# Designing a helical minibinder against a bacterial DUF2007 protein

The target is a bacterial protein containing DUF2007, a domain of unknown function, and the chain used here may be only part of the full protein.

Target sequence: MQDDTLVVLAEYNTITEAEIAKSMLDSAGIWSTIRNEYMSAIYPIGTMPAQIVVREEDYEKAKAMLHHR

The binder is an 83-residue helical miniprotein.

Starting design: SFEEFRREVEIIREFLERTLAEAESSEERKMFIRAFMRALPRVERIFLAQAAASGEGGEESARQIRELAAELMRELERKLAAQ

Modelled complex:
């Protein structure tokens, strides 16, 4: 089985912003997924920030593509 | 709901303007516009799924969401062609 270590690339306040970022990564051929995992006691599920998750080996390329300001 | 989607469309427009302002070339602007065009159906699907879960009022919301998304897609297509 291939080792698919995943890392959080970025976190966005809205699902809309996360979907746009994912689409930019898709244009570059970089696999990503949107994750809303932080259902711990602090966040109601419907209000949690959305995260972009990528493979570790793609992190630097993906970061450069999104122009993290 | 449709009102939530309308607010998301305003977020999309604001994000597009910021993104295009940072672009360094016409080619980069085209790439960004195409990324927004790709993302729009994904955002639309999320709000359509919410509308479907709402019962009868959800059908009207879904129609309104599809109409607004189509309008925004046409705006994006025009902006792409203008590059």
């Amino acid at each position: 089985m291939q080792d698919d270590t995943l890392v959080v690339l970025a976190e966005y306040n809205t699902i809309t912003e996360a979907e746009i970022a994912k689409s930019m990564l898709d244009s570059a051929g970089i696999w990503s997924t949107i994750r809303n995992e932080y259902m711990s006691a602090i966040y109601p599920i419907g209000t949690m920030p959305a995260q972009i998750v990528v493979r570790e080996e793609d992190y630097e390329k993906a970061k450069a593509m999104l122009h993290h300001r | 709901s449709f009102e939530e989607f309308r607010r998301e469309v305003e977020i999309i427009r604001e994000f597009l303007e910021r993104t295009l302002a940072e672009a360094e070339s016409s080619e980069e602007r085209k790439m960004f516009i195409r990324a927004f065009m790709r993302a729009l159906p994904r955002v639309e699907r999320i709000f359509l799924a919410q509308a479907a879960a709402s019962g009868e009022g959800g059908e009207e919301s879904a129609r309104q969401i599809r109409e607004l998304a189509a309008e925004l897609m046409r705006e994006l297509e025009r902006k792409l062609a203008a590059q």

The site considered is the target helix that includes Ile15 to Ser27, together with the loop around Ile45 and the end of the chain, from Met65 to Arg69. Every structure and every effect on binding described here is predicted by computation, and none is measured. The starting design cannot be placed reliably on the target. All edits are to the binder, and each mutant is built on the best design so far, initially the starting design.

## R42Y

Arg42, on the binder's second helix, becomes tyrosine, exchanging a flexible cation for an aromatic ring. With the starting complex unresolved, the arginine has no known partners. The R42Y change is predicted to be neutral for binding and is not kept. The mutant's position on the target is just as uncertain, so the result says little about what this position prefers.

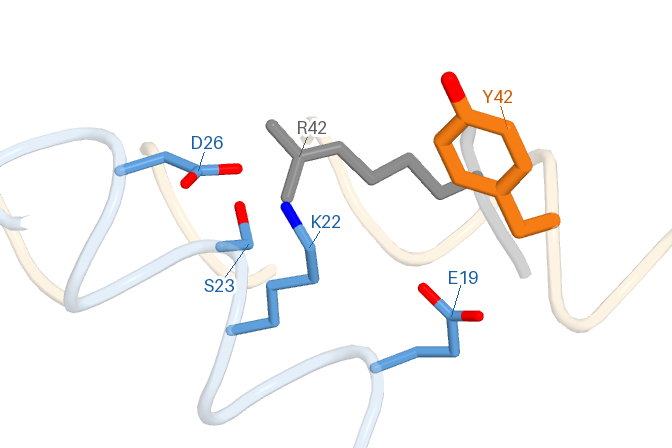
R42Y near the target's Glu19, Lys22, Ser23 and Asp26, with the old side chain in gray, the new one in orange and target residues in blue. Dashes in these pictures mark polar contacts in a single prediction; only those that persist from model to model count as bonds in the text.

## R18Y

The same substitution is made at Arg18 on the binder's first helix, again with no dependable contacts to start from. Under R18Y, computed affinity for the target holds roughly steady. The tyrosine produces no well-defined complex, and the starting design stays in place.

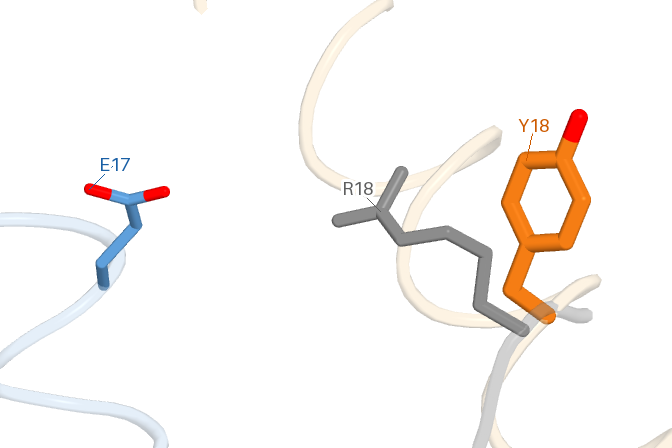
R18Y beside the target's Glu17.

## R42N

The binder's Arg42, its partners still unknown, is shortened to a neutral, polar asparagine. Once R42N is introduced, the binder is expected to be neither appreciably tighter nor weaker. Its placement remains unresolved, and the edit is dropped.

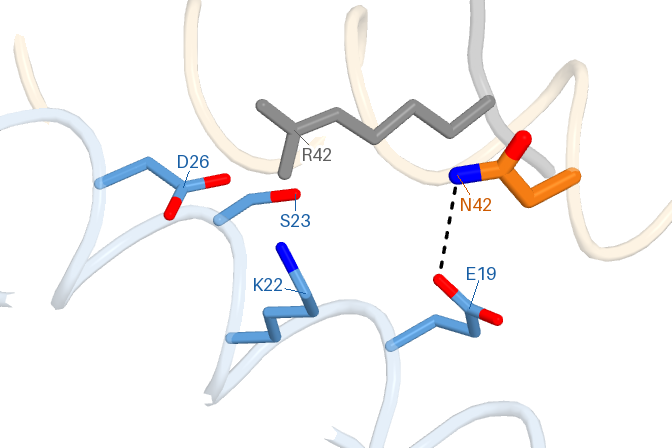
R42N with the target's Glu19, Lys22, Ser23 and Asp26.

## T19W

Thr19, a small residue on the binder's first helix with no assignable contacts, becomes tryptophan. The binder with T19W is predicted to outbind the starting design by a wide margin and becomes the best design so far.

A well-defined complex now appears, with Trp19 lying against the target's Ile20, Met24 and Arg69. The broad indole ring can cover nonpolar side chains and also offers a flat face to an arginine. It probably supplies an anchor that threonine is too small to provide.

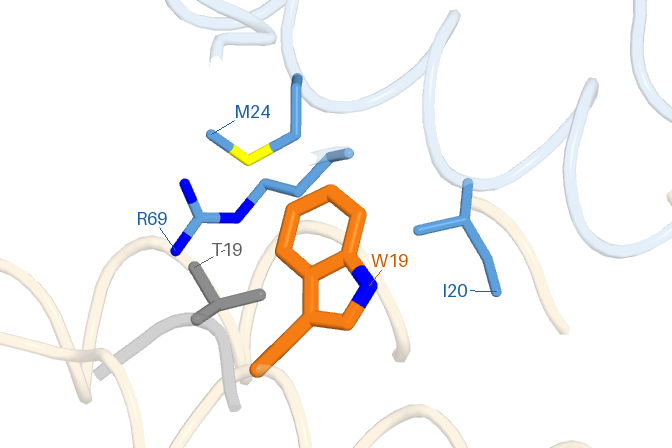
T19W with the target's Ile20, Met24 and Arg69.

## Q50R

Gln50, on the binder's second helix, rests against the target's Ile45 and is changed to arginine. The binder bearing Q50R is modelled to stick to the target less well than the best design so far, and is set aside.

Arg50 still touches Ile45 and adds a hydrogen bond to the backbone of the target's Ser40, but the binder's Met31 loses contact with the target's Met24. Reaching the loop may shift the helix at the expense of packing at its other end.

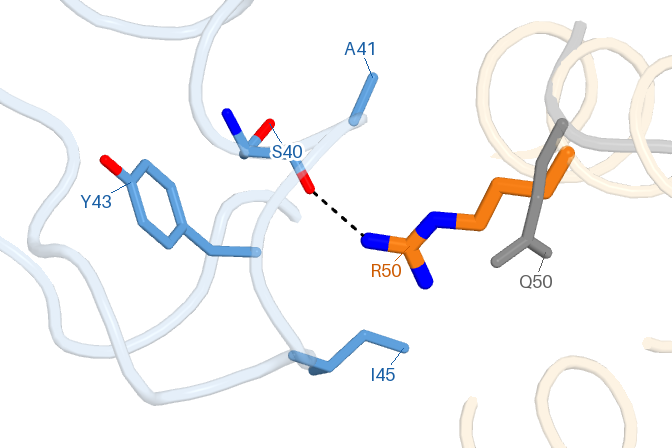
Q50R with the target's Ser40, Ala41, Tyr43 and Ile45.

## E8Q and F47I

Glu8, on the binder's first helix, lies against the target's Thr16 and hydrogen-bonds to it; it becomes glutamine. Phe47, on the second helix, contacts the target's Ile45 and becomes isoleucine. The predicted affinity of this double mutant comes out behind that of the best design so far, and neither edit is kept.

Gln8 hydrogen-bonds to Thr16 and to the backbone of the target's Gly46, while Ile47 still meets Ile45. The binder's Glu4 also reaches Ile45, and Trp19 trades the target's Ile20 for Leu66. Meanwhile the binder's Met31 leaves the target's Met24, and the backbone of its Ala39 loses a hydrogen bond to the target's Ser23. These central losses may outweigh the gains, but neither edit can be blamed individually.

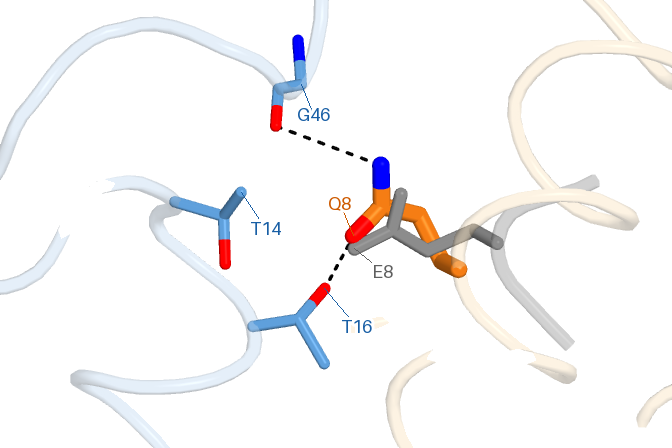
E8Q with the target's Thr14, Thr16 and Gly46.

## A70S

Ala70, on the binder's third helix, has no persistent contact with the target and gains a hydroxyl group by becoming serine. The A70S change has essentially no predicted effect on binding and is not retained. Ser70 also stays clear of the target, which probably explains the indifference.

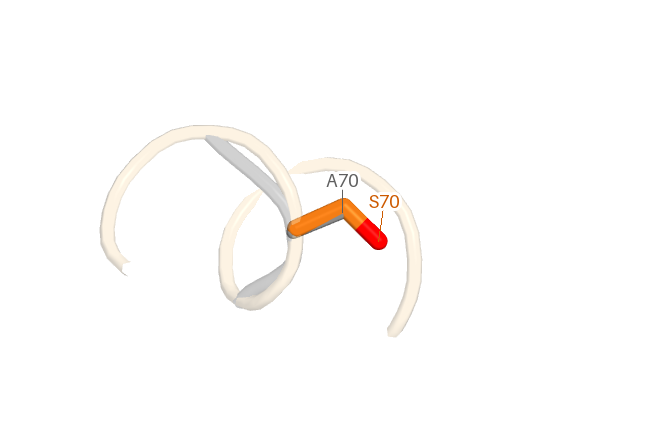
A70S, with no target residue near enough to be drawn.

## E8A

The binder's Glu8 is now cut back to alanine, removing the group that hydrogen-bonds to the target's Thr16. Under E8A, computed affinity goes up, and this mutant becomes the best design so far.

Ala8 still touches Thr16, now joined by the binder's Ile11. The binder's Phe36 gains the target's Met24 as Met31 loses it, Trp19 moves from the target's Ile20 to Leu66, and the binder's Ala39 parts from the target's Glu19. A small, helix-favoring residue may let the first helix settle more snugly around Thr16, without the cost of stripping water from a carboxylate. The hydrogen bond appears dispensable.

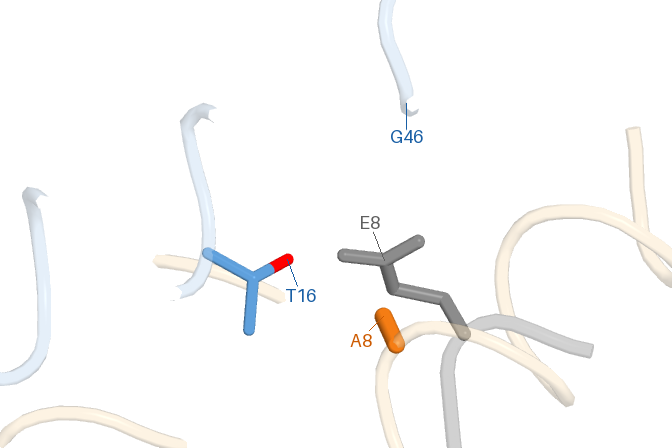
E8A with the target's Thr16 and Gly46.

## A35Q

Ala35, on the binder's second helix, nestles against the target's Ser23 and Met24, and its backbone hydrogen-bonds to Ser23. It is lengthened to glutamine. Once A35Q is introduced, the binder is predicted to become far weaker, and the edit is discarded.

The complex no longer has a reliable arrangement. A backbone hydrogen bond here requires the helices to approach closely, which probably leaves no room for glutamine.

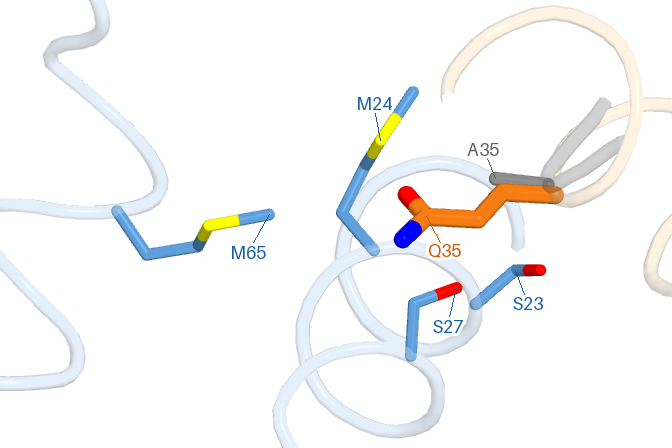
A35Q laid onto the earlier design's pose, with the target's Ser23, Met24, Ser27 and Met65.

## E28Y

Glu28, early in the binder's second helix, makes no lasting target contact and becomes tyrosine. In the model, the binder with E28Y greatly underperforms the best design so far and is not carried forward.

Tyr28 finds no steady partner either. The binder's Met31 gains the target's Met65, but Phe36 loses the target's Met24, and the binder's Arg38 loses both its packing and its hydrogen bond at the target's Ser23. The effect seems indirect, and the contacts do not explain how the tyrosine causes it.

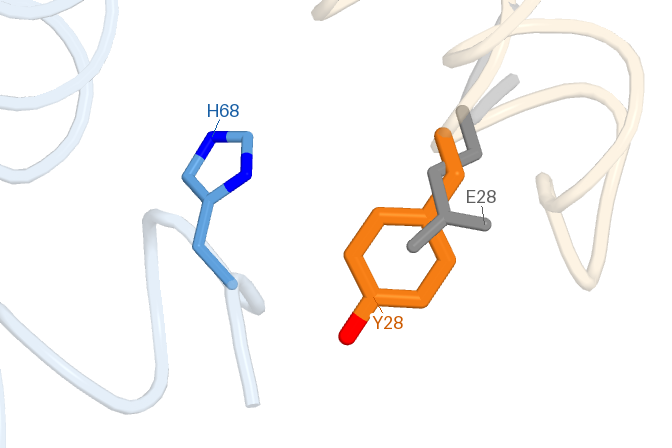
E28Y near the target's His68.

## E22S and P41K

Glu22, on the binder's first helix, only grazes the target's His68 and Arg69 and becomes serine. Pro41, in the second helix, has no regular target contact and becomes lysine. The binder bearing both edits is predicted to stick better than the best design so far and takes its place.

Ser22 lies against Arg69 and hydrogen-bonds to it. Lys41 stays off the target, and the binder's Arg38 stops resting on the target's Ser23. The short serine may suit the space beside Arg69, while removing a proline should make the second helix more regular. Either edit, or both, could account for the gain.

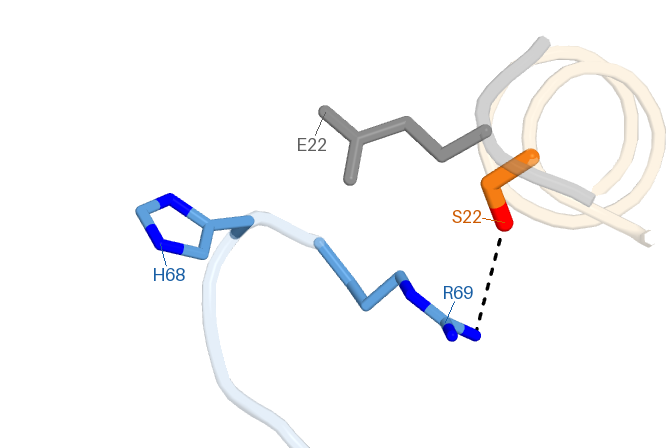
E22S with the target's His68 and Arg69.

## R42K

The binder's Arg42 now has clear partners on the target: salt bridges with Glu19 and Asp26, packing against Glu19, and hydrogen bonds to Ser23 and the Glu19 backbone. It becomes lysine. The computed affinity of the R42K mutant comes out about even with the best design so far, so arginine stays.

Lys42 keeps only the packing against Glu19 and brings its charge near the target's similarly charged Lys22. The binder's Arg38 gains a hydrogen bond to Ser23, while the Ala39 backbone loses its own. Arg38 may partly compensate, or the exposed polar network may contribute less than its extent suggests.

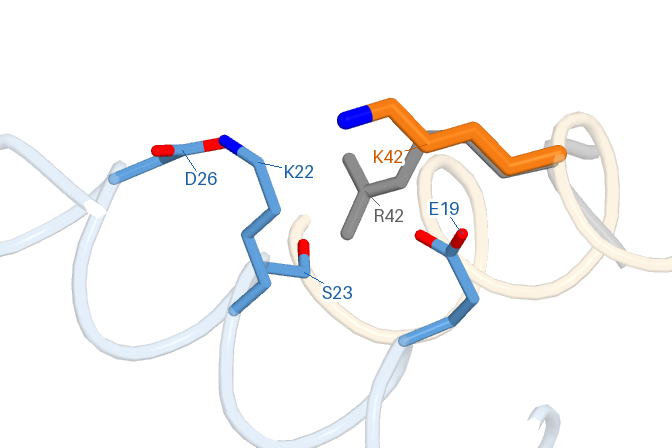
R42K with the target's Glu19, Lys22, Ser23 and Asp26.

## I11V and F47L

The binder's Ile11, against the target's Thr16, becomes valine, and its Phe47, against the target's Ile45 and Gly46, becomes leucine. This pair of changes is predicted to hurt binding severely and is not kept.

The mutant cannot be positioned with confidence. Both edits preserve nonpolar character but remove bulk, so they may leave gaps at this end of the interface. Their shares cannot be separated, although both mutants lacking Phe47 fare worse.

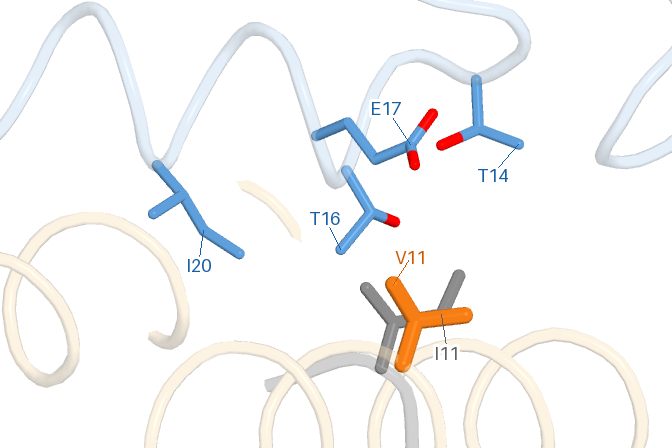
I11V with the target's Thr14, Thr16, Glu17 and Ile20.

## A39N

Ala39, one helical turn from Ala35 in the binder, touches the target's Ile20 and hydrogen-bonds through its backbone to Ser23. It becomes asparagine. Under A39N, predicted affinity falls steeply, and alanine is retained.

No dependable complex remains. Asparagine is larger, more polar and less suited to a helix, and probably fits poorly into the close contact with Ile20.

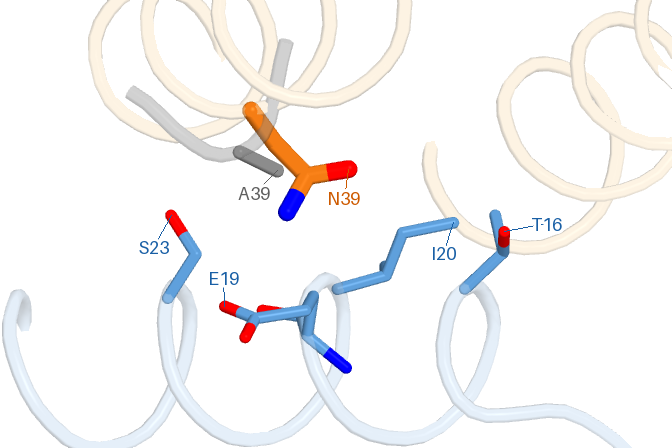
A39N with the target's Thr16, Glu19, Ile20 and Ser23.

## A35E

The binder's Ala35, against the target's Ser23 and Met24, is replaced with glutamate. Once A35E is introduced, the binder is expected to become much weaker, and the mutant is dropped.

As with glutamine, the defined binding arrangement disappears. Since the neutral and charged side chains behave alike, size is the likelier common cause, though burying a charge could add a penalty.

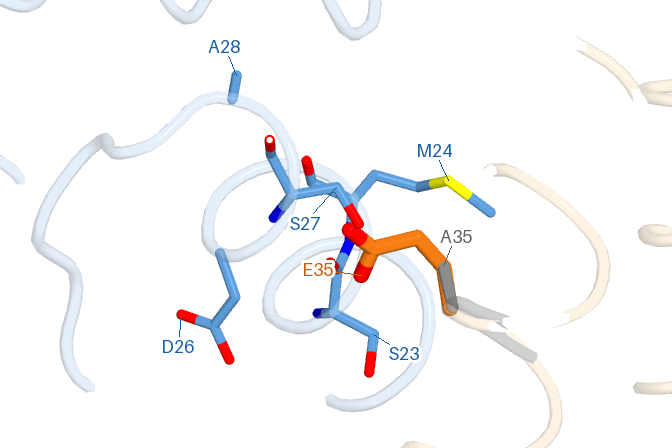
A35E laid onto the earlier design's pose, with the target's Ser23, Met24, Asp26, Ser27 and Ala28.

## A35G

The binder's Ala35 next becomes glycine, losing the methyl group that touches the target's Ser23 and Met24. The binder with A35G roughly matches the best design so far in predicted affinity and does not replace it.

Gly35 gives up that packing but keeps the backbone hydrogen bond to Ser23, and the binder's Trp19 gains the target's Met65. Taken with glutamine and glutamate, this suggests that staying small matters more here than the methyl contact.

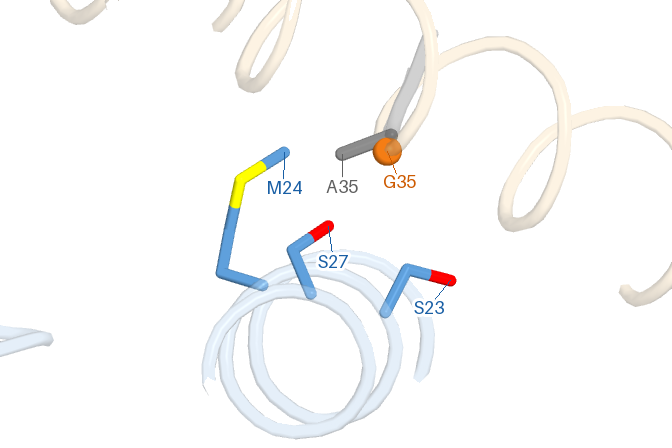
A35G with the target's Ser23, Met24 and Ser27.

## F15E

Phe15, on the binder's first helix, lies against the target's Glu17 and Ile20 and becomes glutamate. The binder bearing F15E is computed to stick about as well as the best design so far, and phenylalanine stays.

Glu15 loses Glu17 but still touches Ile20. Its methylene groups may supply enough of that contact while the carboxylate remains in water, so the ring appears unnecessary.

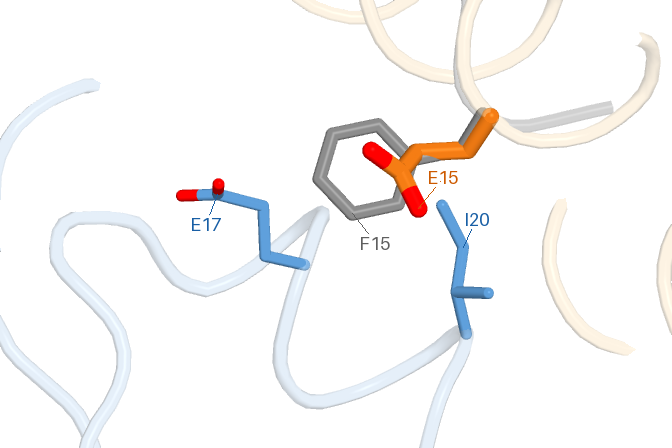
F15E with the target's Glu17 and Ile20.

## I11K and W19T

The binder's Ile11, against the target's Thr16, becomes lysine. Trp19, which spans the target's Met24, Leu66 and Arg69, reverts to threonine. The predicted affinity of this mutant comes out far behind the best design so far, and both edits are discarded.

Lys11 merely brushes the target's Glu17, and Thr19 reaches only Met24. The binder's Ser22 loses its hydrogen bond to Arg69, and Gln50 leaves the target's Ile45. Losing the tryptophan is a plausible cause, given its earlier effect alone, but the lysine may contribute too.

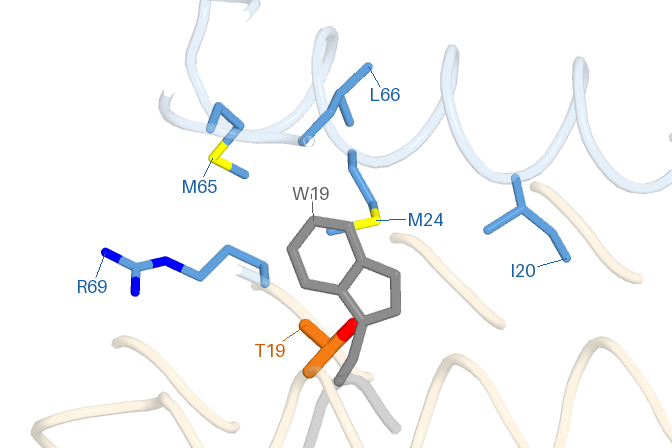
W19T with the target's Ile20, Met24, Met65, Leu66 and Arg69.

## The resulting design

The best design overall carries T19W, E8A, E22S and P41K. It forms a confidently modelled interface and is predicted to bind far better than the starting design.

Final sequence: SFEEFRRAVEIIREFLERWLASAESSEERKMFIRAFMRALKRVERIFLAQAAASGEGGEESARQIRELAAELMRELERKLAAQ

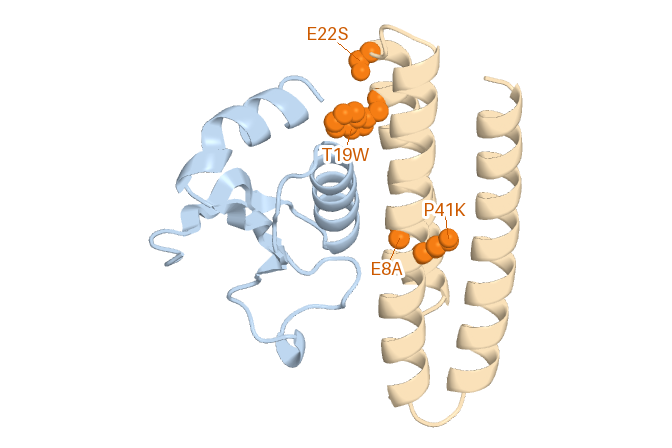
The whole final complex, with the target in pale blue, the binder in pale orange and side chains that differ from the start as orange spheres.

## What this target wants from a binder

The predictions favor two binder helices fitted closely over the target's Thr16 to Ser27 stretch. The clearest gain comes from a large aromatic anchor, tryptophan at binder position 19, covering the target's Met24, Leu66 and Arg69. The binder's Phe32 and Phe36 add to the nonpolar cover over Met24. Around the target's Thr16, alanine is favored over glutamate at position 8, alongside the binder's Ile11, Ile12 and Val43. The binder's Ile46, Phe47 and Gln50 meet the target's Ile45 loop. Ile11 and Phe47 seem worth preserving, although neither is edited alone.

Small residues are favored where the binder's backbone approaches the target's Ser23: alanine or glycine at position 35, and alanine at 39. Serine at 22, facing the target's Arg69, is favored in combination with lysine in place of proline at 41. Position 42, by the target's Glu19, accepts arginine or lysine, and position 15 tolerates glutamate.

The predictions argue against larger polar side chains at 35 and 39, tyrosine at 28, arginine at 50, and trimming 11 and 47 together. Throughout, a close, mostly nonpolar fit appears to count for more than added hydrogen bonds.